# Fitting a minibinder to a charged face of an SH3 domain-containing protein

How do you grip a surface that is already comfortable in water? Our target, an SH3 domain-containing protein from Micromonosporaceae, posed that problem with strands and loops in which acidic and basic side chains mingled with a few aromatic and aliphatic ones.

Target sequence: MRFSIARALRAGIAATLLTAGLGVATAQPAFAACGFSYVPSTNGDGSAIVKSGTWNLKDAYYADCANVGKVYGYDRVWLRCYVVNDYNNTWWYVRRDGTSLKGWISGDNIRIEEDISADYAYC

Starting minibinder, 63 residues: QKLPGGDLPENAGPLIEAASKATGISGDELVARLLANGRRYRAQGISAEERRARNAAYLKSLQ

Predicted starting complex, target first:
Amino acid sequence: MRFSIARALRAGIAATLLTAGLGVATAQPAFAACGFSYVPSTNGDGSAIVKSGTWNLKDAYYADCANVGKVYGYDRVWLRCYVVNDYNNTWWYVRRDGTSLKGWISGDNIRIEEDISADYAYC
Amino acid sequence: QKLPGGDLPENAGPLIEAASKATGISGDELVARLLANGRRYRAQGISAEERRARNAAYLKSLQ
């Protein structure tokens, strides 16, 4: 079990900075963002079932990327394509069944529904 | 449009949660069972629609 994610301090923090001098203190954005987003054009086949719990869909393929929505345990997601990130973790770009919501989820948080005819596409 | 090839029925979440509550079996284990059922049914040549129907019936039988 990995606990390397900056956990509670990422969620919803509105840091108020007081500055002497030139500016008004503003809330800083949350530091959960990974500095980029990626919407792939590849749309392969397949589906998966989300593991128990609540999982954020991300705007790119690292755990510290920004959240774009949620999926819940036992939801079906439609697989579009996958990558293997710099930590050697597989991430899938998916669409939440019954919605237009798309985003990235770690392969560790889903179970693929086996389909021998599916074209599981690399992004 | 390709047909859905998955083994779980549409909107399986409520069925899984109800079966889990009734039996004490975790939802993750129930999903694993449904996928194992699907592999067995597929080896028998059973269509995707029928595999999903049998899995829905399996969950309902646990309640």

All the structures and binding outcomes you will meet were predicted by computer, and none was measured.

At the start, the binder's opening loop placed Lys2 by target Asp45, Pro4 on target Trp78 and Leu8 on target Ile49. Its first helix rested Ile16 on target Tyr74, while its second made contacts from Asp28, at target Ser52, to Arg39 and Arg42, at target Glu114. Each mutant was made from the best design so far.

## Asp28Trp

The first mutant, Asp28Trp, ranked far lower than the starting design. The binder's aspartate had hydrogen-bonded to both the backbone and the side chain of target Ser52. With tryptophan, the complex could not be modelled reliably. Presumably the bulky ring could neither fit there nor replace the carboxylate as a hydrogen-bond acceptor.

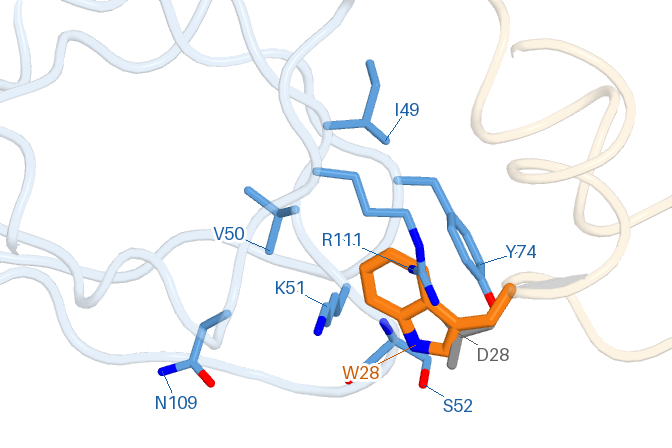
Asp28Trp laid onto the earlier pose, with the old side chain in gray, the new one in orange and target residues, including Lys51, Ser52 and Arg111, in blue. Only one of the repeated predictions is pictured each time, with dashes for its possible hydrogen bonds; a bond that most other predictions lack is treated as absent in the text.

## Gly13Lys

With Gly13Lys, predicted affinity rose. Glycine in the binder's first helix had only grazed target Tyr74. Lysine lay against that ring, hydrogen-bonded to the backbone of target Gly73 and formed a salt bridge with target Asp75. Contacts shifted elsewhere too, but a hydrocarbon stalk with a positive tip seemed well suited to an aromatic ring beside an acid. The change was kept.

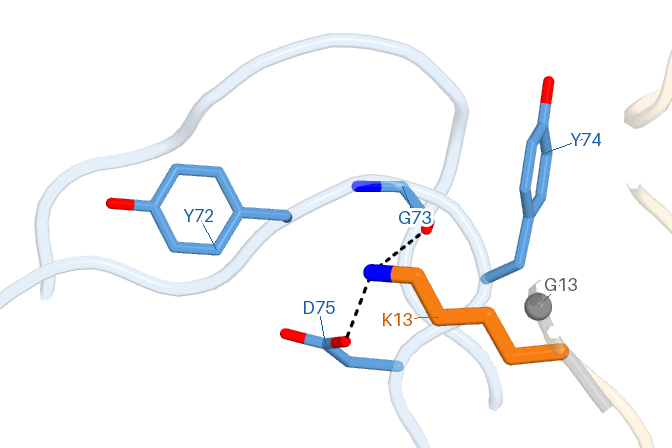
Gly13Lys beside target Tyr72, Gly73, Tyr74 and Asp75.

## Lys2Arg + Ala32Asp

The pair Lys2Arg + Ala32Asp was predicted to boost binding. In the binder's loop, arginine still touched target Asp45, but the salt bridge moved to target Asp115. On the second helix, where alanine had lacked a steady partner, aspartate formed a salt bridge with target Arg111. Either pairing could have helped, and both changes were carried forward.

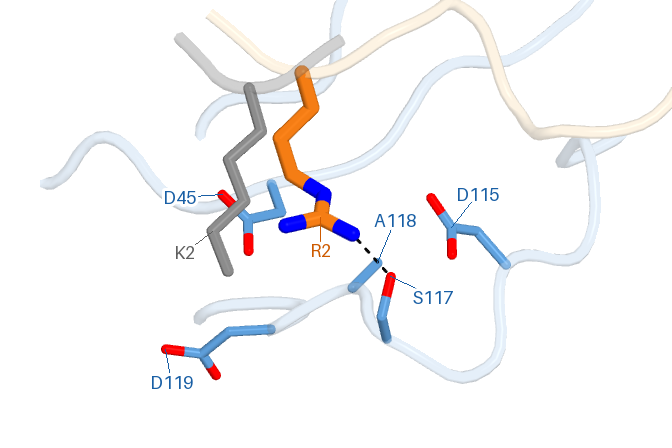
Lys2Arg with target Asp45, Asp115 and Asp119.

## Arg2Asn + Leu35Tyr

Arg2Asn + Leu35Tyr ranked about level with the best design so far. Asparagine gave up target Asp45 and Asp115 to lean on target Trp78. On the second helix, tyrosine kept leucine's contact with target Arg111, hydrogen-bonded to its backbone and reached target Ile112 and Glu113, while binder Val31 left target Ile49. Gains and losses may have cancelled, and neither change was kept.

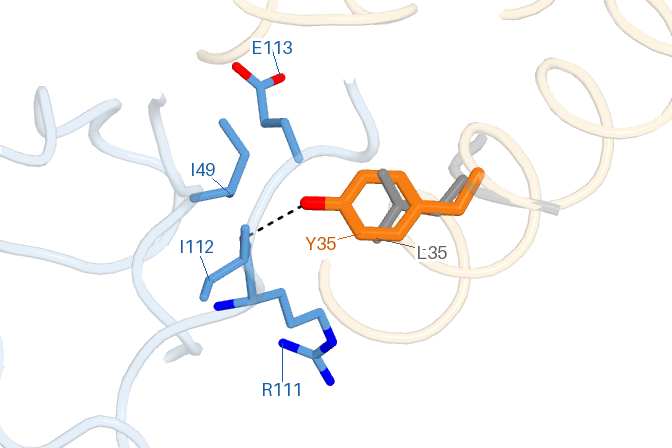
Leu35Tyr among target Ile49, Arg111, Ile112 and Glu113.

## Gln1Glu + Asp28Pro

The calculation strongly disfavored Gln1Glu + Asp28Pro, and found no dependable placement for this mutant. The binder's terminal glutamine had merely brushed target Trp78 and Arg95, whereas its Asp28 by now engaged both target Ser52 and Arg111. Proline offered no carboxylate and could have distorted the helix. That made it the likelier cause, although the changes were not tested apart. Both were discarded.

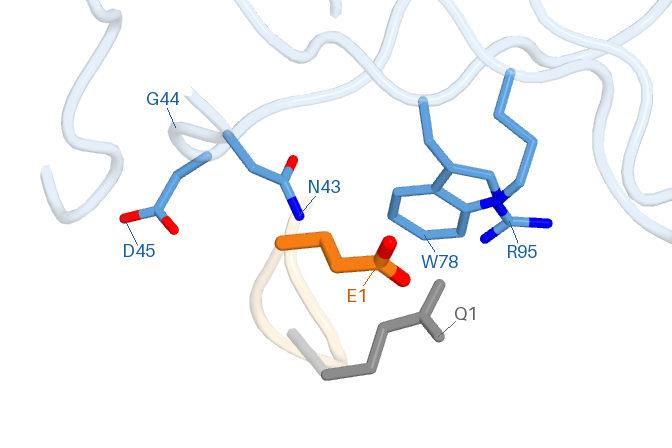
Gln1Glu laid onto the earlier pose, near target Asn43, Asp45, Trp78 and Arg95.

## Leu35Ile

Leu35Ile left predicted affinity essentially unchanged. Isoleucine sat against target Arg111, as leucine had, and also touched target Glu114. Either side chain could apparently cover the hydrocarbon portions of this charged patch, and the extra contact brought no clear benefit. Leucine stayed.

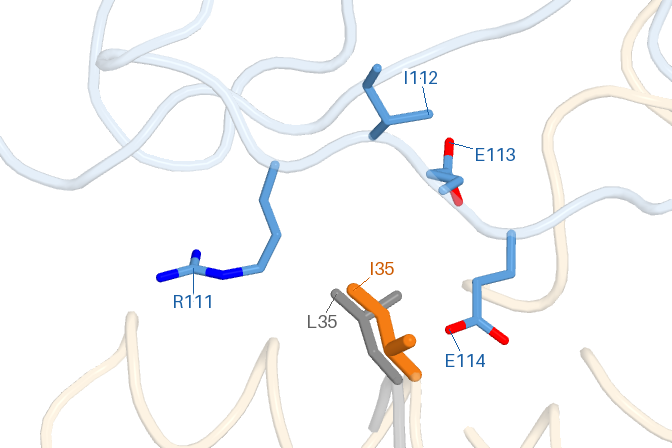
Leu35Ile beside target Arg111, Ile112, Glu113 and Glu114.

## Ile16Leu

With Ile16Leu, the modelled interaction got weaker. Both isomers reached from the first helix to target Tyr74, so the direct contacts did not explain the difference. Binder Val31 did lose its hold on target Ile49, hinting that moving the branch point altered how the helices sat. Isoleucine was retained.

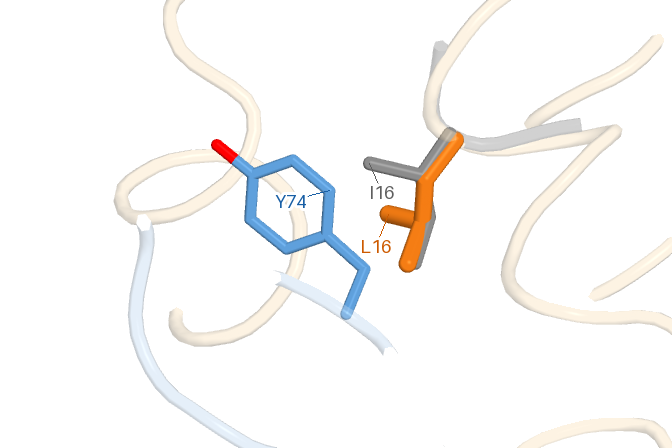
Ile16Leu next to target Tyr74.

## Arg2Lys + Leu35Ile + Ala48Leu

The triple mutant Arg2Lys + Leu35Ile + Ala48Leu ranked higher. The restored lysine had no lasting partner, giving up arginine's contacts with target Asp45 and Asp115. Ile35 again spanned target Arg111 and Glu114, while position 48, in the third helix, made no steady target contact before or after. Elsewhere, binder Asp28 gained a contact with target Lys51 but lost its salt bridge to target Arg111.

These contacts offered no clear reason for the gain. Leu35Ile alone had been neutral, so the other changes, or the combination, presumably mattered. All three went into the new best design so far.

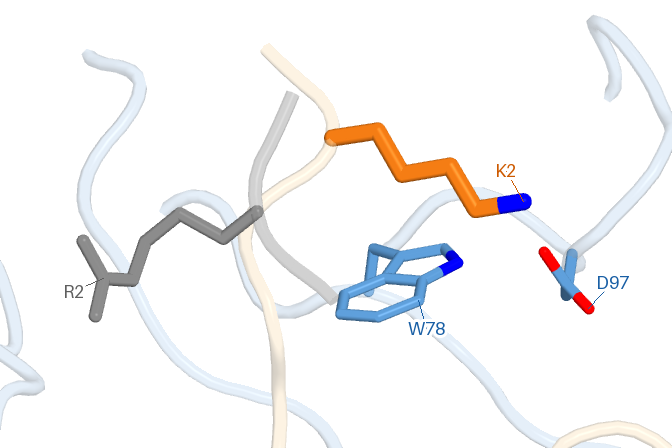
Arg2Lys, with the old binder laid onto the new pose and target Trp78 and Asp97 drawn.

## Ile35Gln

For Ile35Gln, predicted affinity fell sharply. Glutamine still touched target Arg111 and added a hydrogen bond to the backbone of target Ile112, but lost isoleucine's contact with target Glu114. Leucine, isoleucine and tyrosine had all offered substantial nonpolar surface here. Perhaps the new bond could not repay the cost of taking an amide out of water. Ile35 remained.

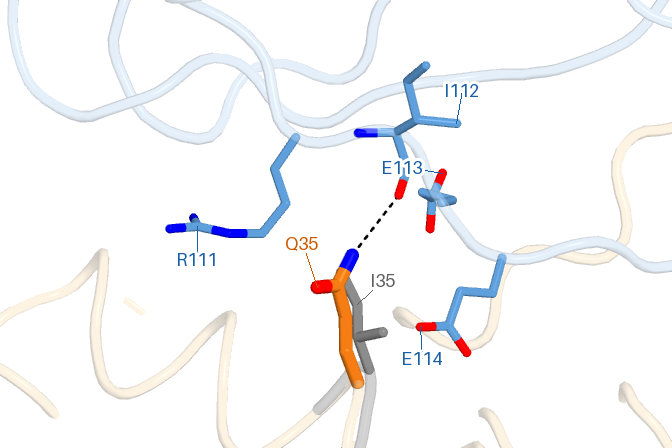
Ile35Gln with target Arg111, Ile112, Glu113 and Glu114.

## Leu8Phe

Leu8Phe was predicted to diminish binding. In the binder's loop, phenylalanine preserved the contact with target Ile49 and the backbone hydrogen bonds to target Arg76 and Glu113, and also pressed against that glutamate. However, binder Val31 came off target Ile49, and binder Asp28 off target Lys51. The larger ring may have crowded the second helix, and the change was dropped.

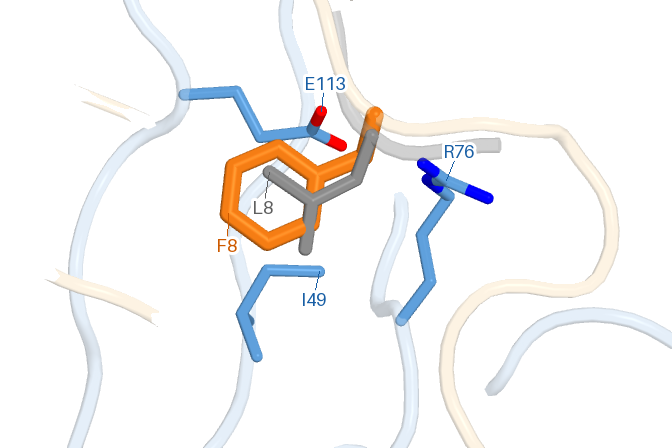
Leu8Phe among target Ile49, Arg76 and Glu113.

## Lys13Gln

The Lys13Gln mutant ranked lower. Glutamine still lay on target Tyr74, but the salt bridge to target Asp75 and the hydrogen bond to target Gly73 were gone, and new contacts from the binder's loop did not compensate. Taken with the glycine comparison, this suggested that lysine's charged tip mattered beyond simply covering the ring. Lysine was kept.

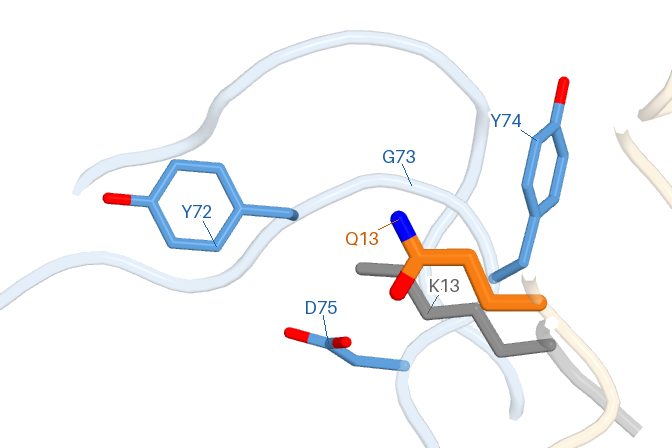
Lys13Gln near target Tyr72, Gly73, Tyr74 and Asp75.

## Gly27Ile

Gly27Ile was heavily disfavored by the calculation. This glycine in the second helix had only skimmed target Tyr74, and with isoleucine no trustworthy complex emerged. A light contact need not mean spare room: the helix probably passed too close to the target for a branched side chain to fit. Glycine stayed.

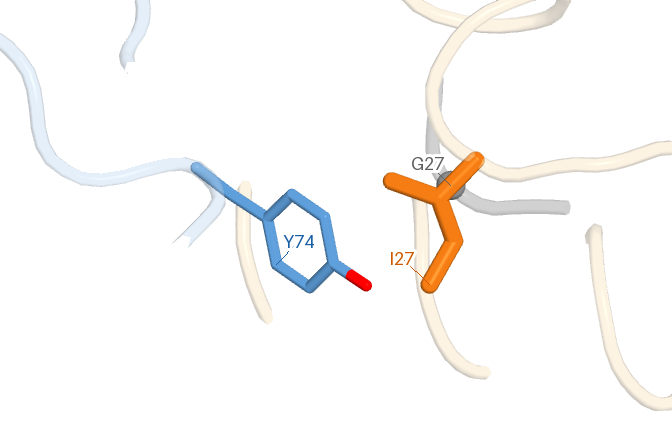
Gly27Ile beside target Tyr74.

## Glu10Asp + Ile16His

Glu10Asp + Ile16His ranked far below the best design so far, and its binding geometry was left uncertain. The loop glutamate had made only glancing contact with target Arg76, whereas the isoleucine had rested on target Tyr74. A polar imidazole plausibly suited that spot poorly, given that even leucine had fared worse, but the loop change could have contributed too. Neither was adopted.

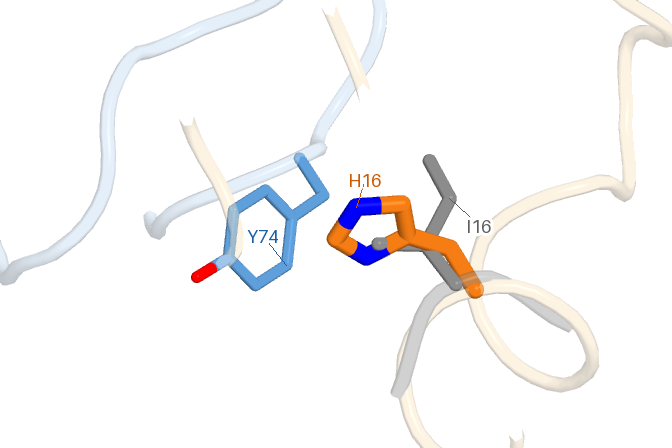
Ile16His laid onto the earlier pose, next to target Tyr74.

## Asp7Ser + Pro9Glu

With Asp7Ser + Pro9Glu, the modelled interaction got much weaker. Aspartate had scarcely reached target Glu113 and Glu114, while serine hydrogen-bonded to the latter. Glutamate, like proline, only grazed target Arg76. Meanwhile, binder Ile35 lost target Glu114 and binder Asp28 lost target Lys51. The local contacts did not explain so large a drop, though removing proline may have loosened the loop. The pair was set aside.

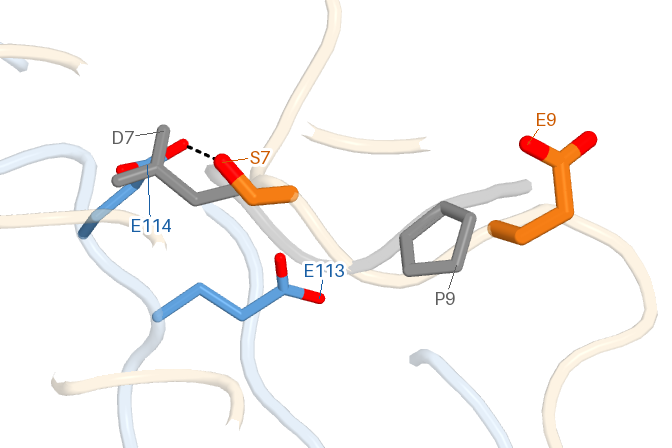
Asp7Ser + Pro9Glu with target Glu113 and Glu114.

## Glu17Asp

Glu17Asp was predicted to diminish binding greatly. Glutamate in the first helix had lain against target Tyr74, but aspartate, shorter by one methylene, hardly reached it. Binder Asp28 also left target Lys51. Because the charge was the same, reach was the likely issue, although aspartate's poorer fit to helices could have added to it. Glutamate was retained.

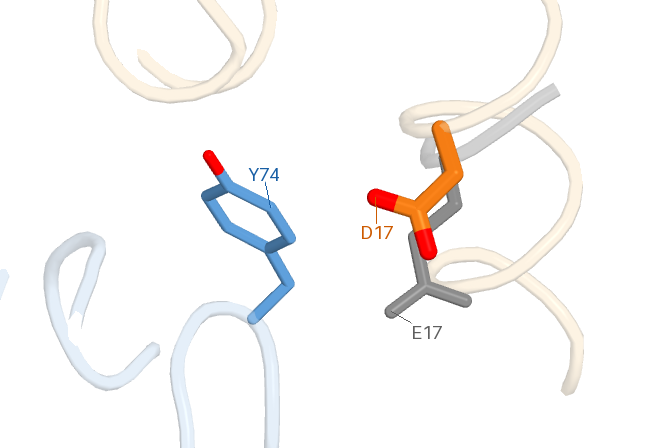
Glu17Asp alongside target Tyr74.

## Arg42Ile

After Arg42Ile, predicted affinity fell. From the second helix, arginine had both touched target Ile116 and formed a salt bridge with target Glu114. Isoleucine kept only the nonpolar contact. Other contacts shifted as well, but the lost charge pair was the simplest explanation, and arginine stayed.

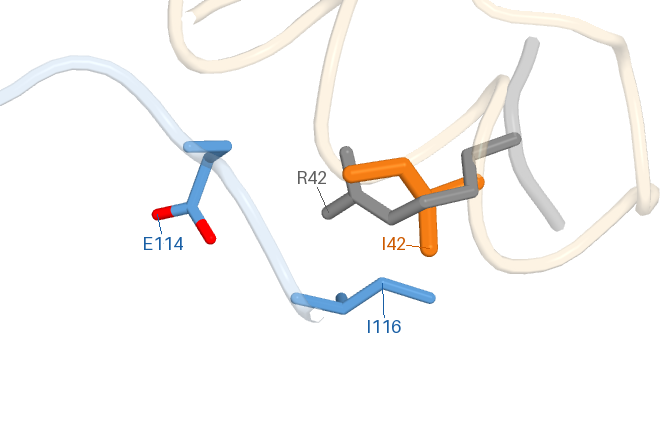
Arg42Ile near target Glu114 and Ile116.

## Gly13Lys + Ala32Asp + Leu35Ile + Ala48Leu

The best design overall came from the triple mutant and ranked far higher than the start, with a confidently predicted interface. Since position 2 had returned to lysine, its net changes were Gly13Lys + Ala32Asp + Leu35Ile + Ala48Leu.

Final minibinder: QKLPGGDLPENAKPLIEAASKATGISGDELVDRLIANGRRYRAQGISLEERRARNAAYLKSLQ

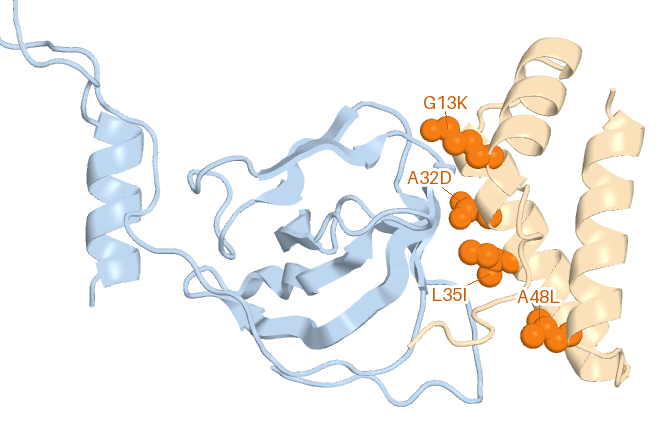
The whole final complex, with the target in pale blue, the binder in pale orange and side chains that differ from the start as orange spheres.

So what did this target want? Around its Tyr74, the predictions favored a close fit from the binder: isoleucine at 16, the reach of glutamate at 17, a tiny glycine at 27, and lysine at 13 to cover the ring and pair with target Asp75. Binder Leu8 and Val31 supplied aliphatic cover for target Ile49.

Along the second helix, the favored design had Asp28 hydrogen-bonding to target Ser52, Asp32 facing target Arg111, a nonpolar side chain at 35, and Arg39 and Arg42 pairing with target Glu114. The separate contributions of binder positions 31, 32, 39 and 48 were never isolated.

The predictions argued against bulk at binder positions 27 and 28, phenylalanine at 8, glutamine at 35, loss of the positive charge at 13 or 42, and the paired loop changes at 7 and 9. They also favored leaving 16 and 17 alone, where even a shifted branch or a missing methylene lowered predicted affinity.